The target was a putative PilT domain-containing protein from Candidatus Nitrososphaera gargensis. Its site was a largely helical surface, with exposed aromatic and aliphatic side chains bordered by polar and charged ones.

Target sequence: MTGNKIVIDASVIAKWYNNEALTDKALLVLQSFINGRIHLCAPEHLLYEVGNSIWKNKALSTADCMQAMNDLMEMDIEFTRLDPAMASKAMKLARDLSISYYDALYIQLSIDRHMTLLSADVKLISKARGNSNAMHLKDCQEQ

The starting binder was an antibody Fv: VH: QVQLQESGAEVMKPGASVKISCKATGYSYRFYLIEWMKQRPGGGLEYIGEIIIAYEYTYYNEKFKGKATFTADTSSNTAYMQLSSLTSEDSAVYYCARRNRRYGYWGQGTTLTVSS VL: DIELTQSPATLSVTPGDSVSLSCRASQSVGRFLHWYQQKSHEPPRLLIKYASTRASGIPSRFSGSGSGTDFTLSINSVETEDFGMYFCGQTKSWPKTFGGGTKLEIK

Predicted complex (target, then binder):
Amino acid sequence: MTGNKIVIDASVIAKWYNNEALTDKALLVLQSFINGRIHLCAPEHLLYEVGNSIWKNKALSTADCMQAMNDLMEMDIEFTRLDPAMASKAMKLARDLSISYYDALYIQLSIDRHMTLLSADVKLISKARGNSNAMHLKDCQEQ
Amino acid sequence: QVQLQESGAEVMKPGASVKISCKATGYSYRFYLIEWMKQRPGGGLEYIGEIIIAYEYTYYNEKFKGKATFTADTSSNTAYMQLSSLTSEDSAVYYCARRNRRYGYWGQGTTLTVSS
Amino acid sequence: DIELTQSPATLSVTPGDSVSLSCRASQSVGRFLHWYQQKSHEPPRLLIKYASTRASGIPSRFSGSGSGTDFTLSINSVETEDFGMYFCGQTKSWPKTFGGGTKLEIK
């Protein structure tokens, strides 16, 4: 376990499965992660969000979707389970920023762990700034 | 089980081109790289470059730009490396390796002999 | 490019001996240093990833240590199947590079 640690959300990972805007940037993140240059962290609910995104992809067979979930679970992404302290702080953050509790968990994890939050969601990035380091996927560069 | 099968040994003349294949069998995996390595007799390993098959996202070691070209066929889960303008310096065993952060599998190697 | 220098080039030992193999990087690779074993007529296989983590199925007699520029692969009580070539490789910086190898041979 080495390299810079980054909190990542579903908006970035979804681009690994779909050819859409900023997929090229998301693939740079994937390459860096696979090669061990970066370490990815997320709240555990990321799995449910990505699972739903995989399910919605009509180009994938059922077997492909099942394999994609298995692959995601076996990737070396560090998932954080919700604990009482984080749950309470994330609720305050969600109310203060007028964002969903799910989104607040991403920001709260980045605060608690002193990590940059990487997302392709402009609204989430905008709300995170002022509380934690946050980077939009469009601003990623090779390194 | 995931296995990598490389194409068979090749004997080529200088100036020719060759295309080596690396077919992954077993479960499909979207989040892996196919890495290509060169090993001369008695020598160490050289990294040629890599490809993410599903997206044909490639990186080439500068030493091999113009020599090696990577392509892929996602429907058959096969990666290809073409070596052009062959010289005796290209005689080596070429390995493909498939890996993610947890797993790494190497092909059996393809022996290339370039002689006149 | 990051140059990896392995020493010794050849290490002759008797089964049961304990040995250490060295890999030195020309600049820091952090813990992005991996060890591979290659037996005669076989592809390399991963032994140690990220300096010190054994790959799946690798016996506990293999261990790795170090960070930055100086790395060691240790084999406690060498077995007959351990003879062959050992390479280090780094994934910190592009292009990925390998050391020249250490040959472990029977005395």

All structures and binding outcomes described here came from computation, not experiment. Binder residues are marked VH or VL, and unmarked residues belong to the target. Numbering runs sequentially along each chain rather than by an antibody scheme.

In the starting model, CDR-H1 lay against W16, Y17, L30 and I34 and reached Q67 and D71. CDR-H2 covered L27, L28 and Q31, CDR-H3 extended to H39 and D76, and VL met the loop from N35 to R37. Each trial mutated the parent sequence, meaning the best design so far, and was judged against it.

Trial 1 made VL K96R in CDR-L3, where the lysine had hydrogen-bonded to N35. The mutation was predicted to diminish binding. No reliable pose emerged, so the cause was uncertain. Arginine keeps the charge, but its broader tip may have fitted poorly beside N35.

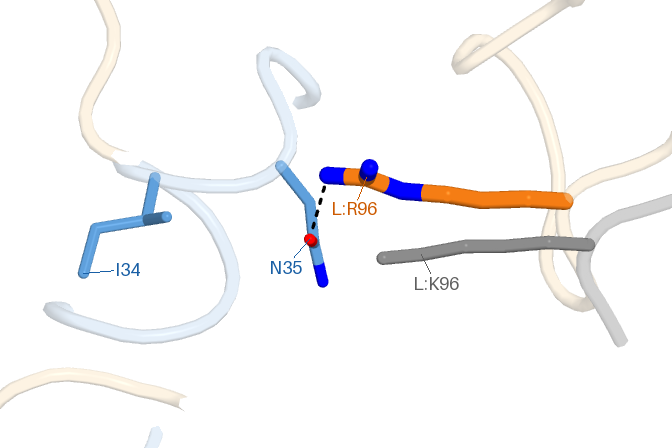
VL K96R beside I34 and N35, with the old side chain gray, the new one orange and target residues blue. Each close-up shows one of several predicted models, with close polar atoms joined by dashes; the text counts only contacts that most of the models share.

Trial 2 tested VL W94A in the same loop, replacing a tryptophan that lay against Q31, N35 and R37. Predicted binding diminished, and the model could not place the variant with confidence. A lone methyl group probably offered nothing to make up for the lost ring.

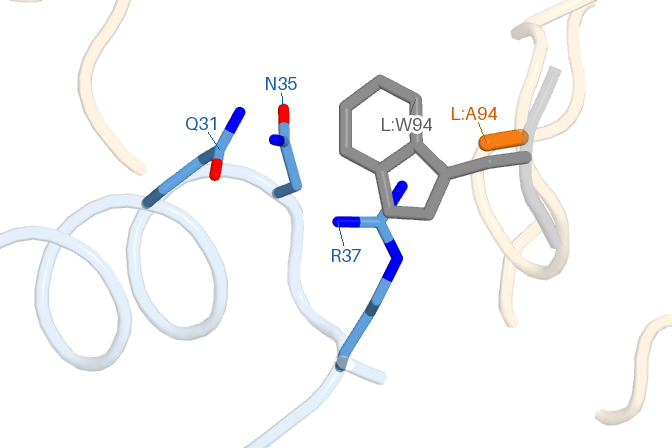
VL W94A with Q31, N35 and R37.

Trial 3 combined VH L33V/I52L. The CDR-H1 leucine had rested on I34, while the CDR-H2 isoleucine had grazed L30 and Q31. Together the mutations were predicted to diminish binding. The pose was uncertain, and although shortening one side chain or moving the branch of the other could have disturbed packing, their effects were inseparable.

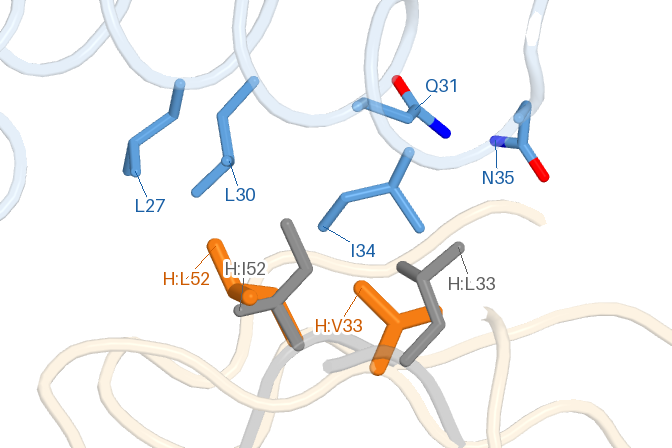
VH L33V/I52L laid onto the parent's pose, near L30, Q31 and I34.

Trial 4 introduced VH Y32Q at a CDR-H1 position with no persistent target contact. This was predicted to diminish binding and gave no dependable pose. Contacts did not explain the result, though the aromatic ring may have supported the loop's shape.

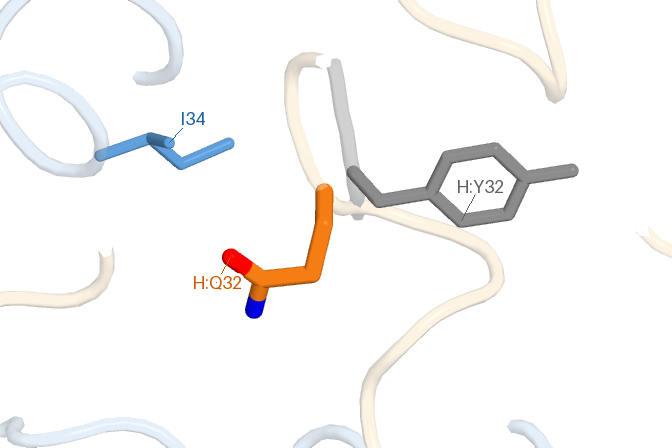
VH Y32Q shown with I34.

Trial 5 paired VH Y27S/VL R31Y. The CDR-H1 tyrosine had leaned on Q67, and the CDR-L1 arginine had only brushed T2. The pair diminished predicted binding and left the pose unresolved. Losing the ring at Q67 was a plausible cost, but so was exchanging a flexible cation for an aromatic group in VL.

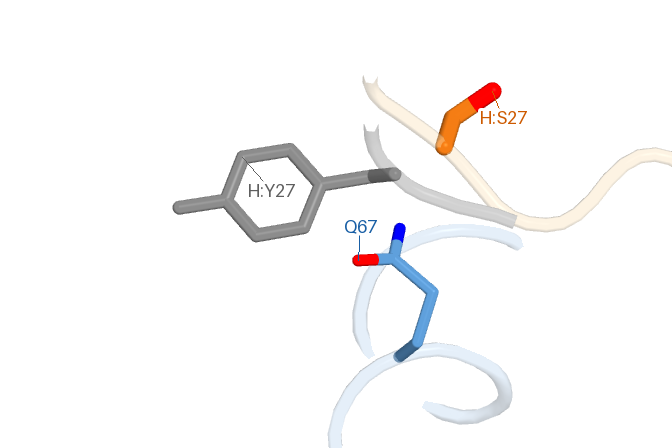
VH Y27S laid onto the parent's pose, beside Q67.

Trial 6 made VH F31Y in CDR-H1, where the phenylalanine had nestled among W16, Y17, L30, D71 and M75. Adding the hydroxyl was predicted to diminish binding. Without a trustworthy pose, one could only infer that this mostly nonpolar patch accommodated a longer, polar-tipped ring poorly.

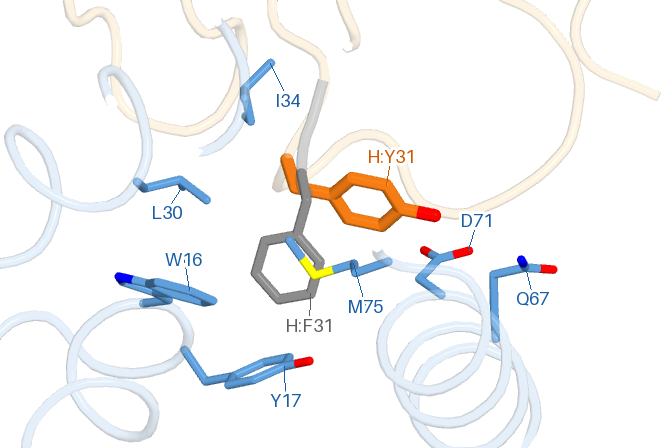
VH F31Y laid onto the parent's pose, among W16, Y17, L30, D71 and M75.

Trial 7 made VH F31L, replacing the same phenylalanine in the patch around W16 and Y17. Leucine was predicted to boost binding, and it entered the parent sequence. It kept W16 and Y17 but gave up close contact with L30, D71 and M75, while VH Y57 gained packing against L27. A smaller nonpolar side chain may have let the neighboring loops settle better, so fit seemed to matter more than reach.

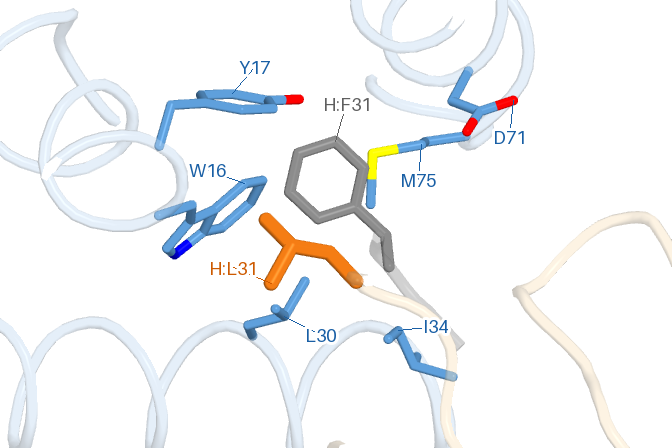
VH F31L among W16, Y17, L30, D71 and M75.

Trial 8 tested VH L31W, exchanging the leucine on W16 and Y17 for the largest aromatic side chain. Predicted binding diminished. Tryptophan retained both partners and reached L60, but the binder shifted: VH R98 formed a salt bridge with D71, and VH Y29 lost its packing there. As with phenylalanine and tyrosine, the ring was probably bulkier than this patch preferred.

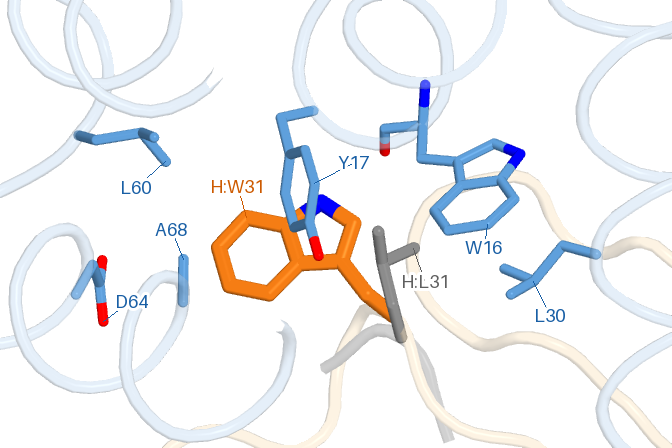
VH L31W with W16, Y17, L30 and L60.

Trial 9 combined VH Y57F/VL W94P. The CDR-H2 tyrosine had covered L27, L28 and Q31, and the CDR-L3 tryptophan Q31, N35 and R37. The combination was predicted to boost binding, and both mutations were carried forward. Phenylalanine kept the tyrosine's partners, whereas proline kept only R37. Elsewhere, the VH Y29 backbone hydrogen-bonded to D71, VH L31 reached M75 and VH R101 regained a salt bridge with D76, while VH R102 lost a hydrogen bond to the E74 backbone. A less polar ring may have suited the target's leucines, and proline, unlike alanine, may have stiffened CDR-L3 usefully. Neither mutation could be credited alone.

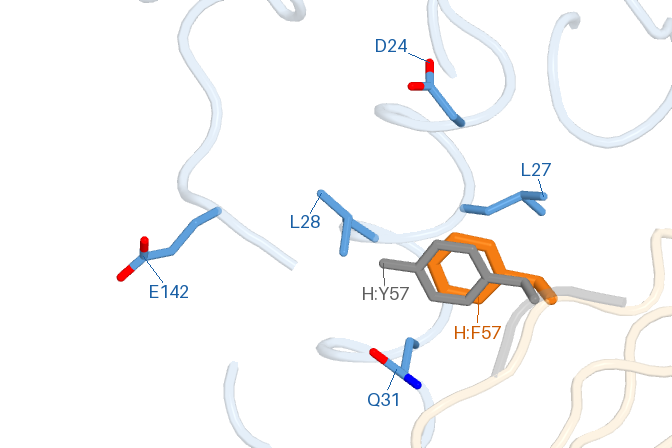
VH Y57F beside L27, L28 and Q31.

Trial 10 introduced VH Y55H/R99N. The CDR-H2 tyrosine had hydrogen-bonded to the W16 backbone and lain against W16, N19, T23 and L27, while the CDR-H3 arginine had skimmed I34 and N35. Predicted binding was essentially unchanged, and the parent sequence was retained. Histidine preserved the hydrogen bond and the L27 contact, perhaps the essential parts of the tyrosine's role, and asparagine still grazed I34. VL P94 picked up Q143, while VH Y29 lost Y17, Q67 and A68.

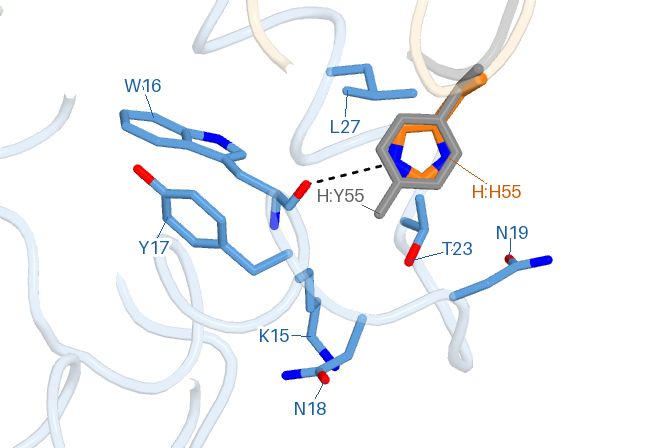
VH Y55H with W16, N19, T23 and L27.

Trial 11 made VH R102H in CDR-H3, where the arginine had made only glancing contact with M73, E74 and D76. It was predicted to diminish binding sharply. Histidine just reached D76, and VH Y29 lost its packing against Y17 and A68 and its backbone bond to D71. A long cation probably complemented this acidic stretch better than a short, mostly neutral ring, since charges attract even without tight packing.

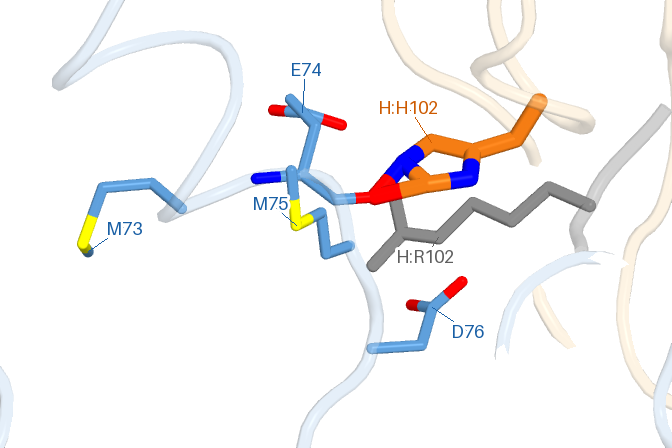
VH R102H near M73, E74, M75 and D76.

Trial 12 tested VH I52Q in CDR-H2, where the isoleucine by now sat firmly against L30 and Q31. Predicted binding diminished greatly. Glutamine merely brushed L27, and the binder moved. VH Y27 met D64, VH Y32 bonded to D71 and VH L33 met Q31, while VH Y29 lost contacts with Y17, A68 and D71. A polar amide was probably a poor substitute for a branched hydrocarbon against L30.

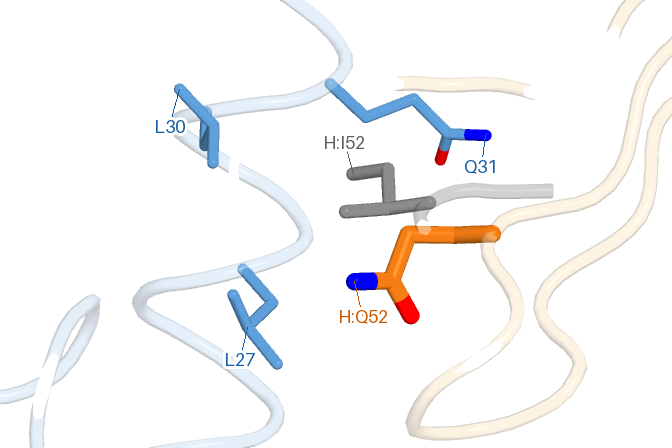
VH I52Q with L27, L30 and Q31.

Trial 13 introduced VL T91D in CDR-L3. The threonine had hydrogen-bonded to the N35 backbone and, through its own backbone, to R37. The mutation was predicted to diminish binding. Aspartate lost both bonds and made only faint contact with those residues, and VH Y29 lost contacts with Q67, A68 and D71. A carboxylate cannot donate a hydrogen bond as a hydroxyl can, which may have outweighed any attraction to R37.

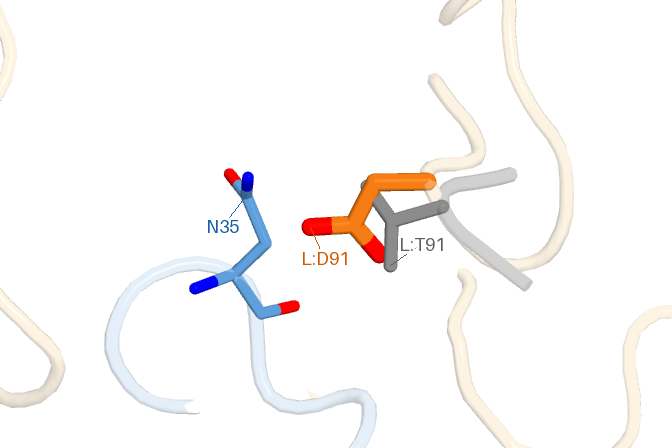
VL T91D beside N35.

Trial 14 combined VH S28A/Y55N. The CDR-H1 serine had lightly touched Q67 and D71, and the tyrosine had bonded to the W16 backbone while covering N19, T23 and L27. These mutations were predicted to diminish binding severely. In a shifted pose, alanine only grazed D64 and asparagine L27. VH Y27 gained D64 and VL Y50 gained D76, but VH Y29 lost contacts with Q67, A68 and D71. Asparagine may have been too short to keep the bond that histidine had preserved, although the serine mutation could also have contributed.

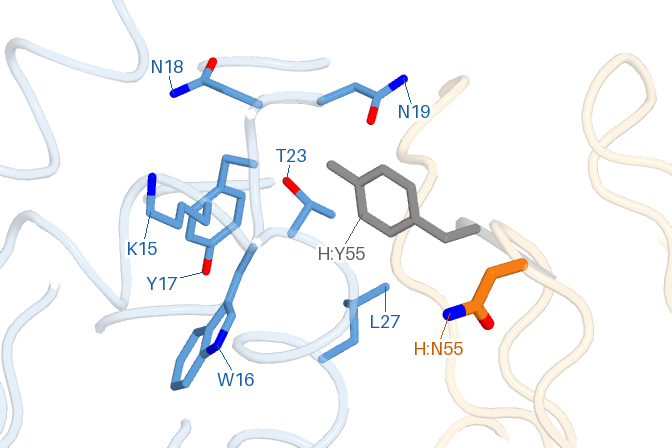
VH Y55N with W16, N19, T23 and L27.

Trial 15 made VH S28T/L31K, changing the serine at the edge of Q67 and D71 and the leucine set against W16, Y17, L30 and M75. Predicted binding diminished steeply, and no credible pose was found. Placing a charge in the nonpolar patch was the likelier cause, but the threonine's effect was not isolated.

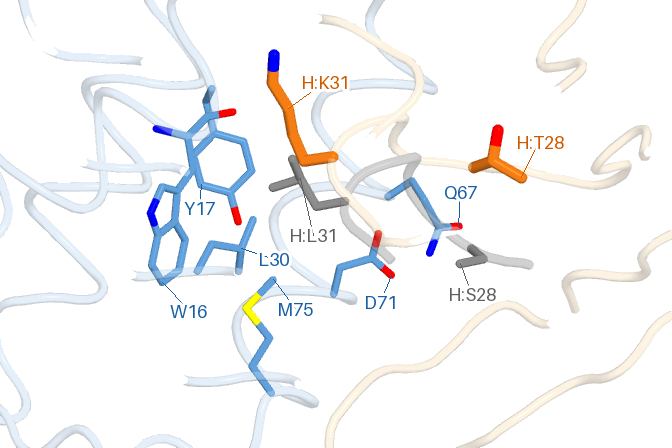
VH S28T/L31K with W16, Y17, L30, Q67, D71 and M75.

Trial 16 paired VH I52F/F57M in CDR-H2. The isoleucine had contacted L30 and Q31, and the phenylalanine L27, L28 and Q31. The pair was predicted to diminish binding by a wide margin. The new phenylalanine touched L27, L30 and Q31, while methionine held L27 and L28 but not Q31, and VH Y29 lost Y17, Q67 and A68. Both positions stayed hydrophobic, which suggested a problem of shape at one or both.

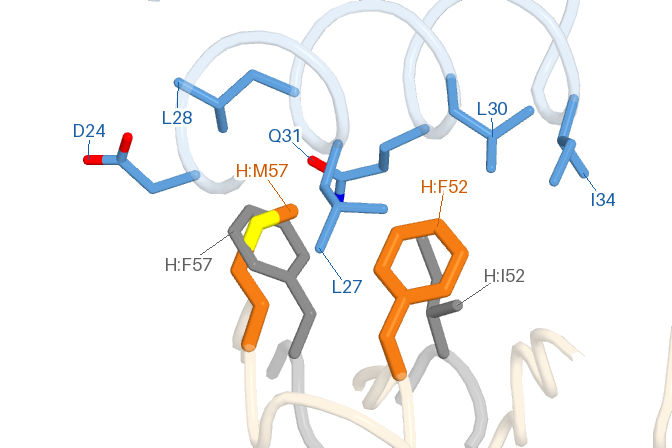
VH I52F/F57M beside L27, L28, L30 and Q31.

Trial 17 tested VL F32L in CDR-L1, where the phenylalanine had rested on G36 and R37. This was predicted to boost binding, and it joined the parent sequence. Leucine kept the same partners, and the VH Y29 backbone bond to D71 disappeared. The contacts offered no clear explanation, though a smaller side chain may have fitted the target loop more easily.

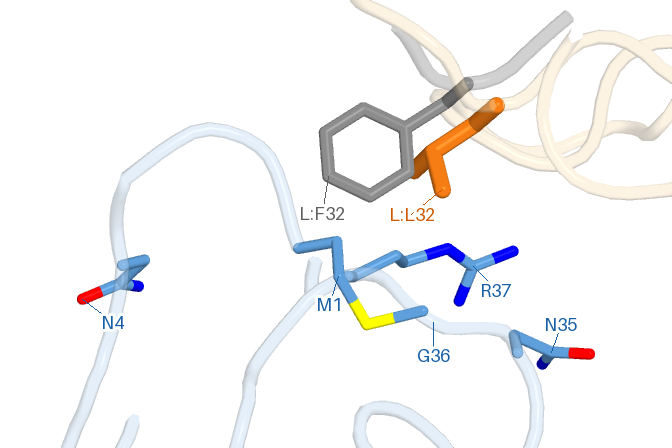
VL F32L near N35, G36 and R37.

The best design overall therefore carried VH F31L/Y57F and VL F32L/W94P. Together these were predicted to boost binding greatly over the start, and the interface was modelled with confidence.

Final sequence: VH: QVQLQESGAEVMKPGASVKISCKATGYSYRLYLIEWMKQRPGGGLEYIGEIIIAYEFTYYNEKFKGKATFTADTSSNTAYMQLSSLTSEDSAVYYCARRNRRYGYWGQGTTLTVSS VL: DIELTQSPATLSVTPGDSVSLSCRASQSVGRLLHWYQQKSHEPPRLLIKYASTRASGIPSRFSGSGSGTDFTLSINSVETEDFGMYFCGQTKSPPKTFGGGTKLEIK

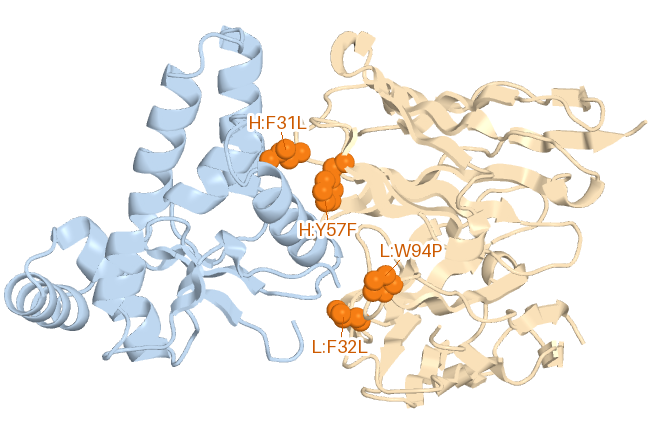
The whole final complex, with the target pale blue, the binder pale orange and side chains that differ from the start as orange spheres.

Against this target, the predictions favored nonpolar side chains of well-matched size on the helical surface. Leucine was the best residue tried at VH 31, against W16, Y17 and L30. Nearby, VH L33 covered I34, VH I52 met L30 and Q31, and VH F57 lay across L27, L28 and Q31. VH 55 appeared to need a ring able to hydrogen-bond to the W16 backbone, either tyrosine or histidine.

Around this core, the favored design kept specific polar partners. VH E50 bonded to Q31 and N35, VL K96 to N35, and VL T91 to the N35 backbone and R37. VH R101, never mutated, bonded to H39 and the F33 and I38 backbones and formed a salt bridge with D76, while VH R102 lay against E74. Near G36 and R37, the predictions favored leucine at VL 32 and, in combination with VH Y57F, proline at VL 94.

They argued against aromatic bulk and probably charge at VH 31, a polar residue at VH 52, an acid at VL 91, alanine at VL 94 and arginine at VL 96. They also warned against treating residues with little direct contact, such as VH Y32 and VH R102, as free to change.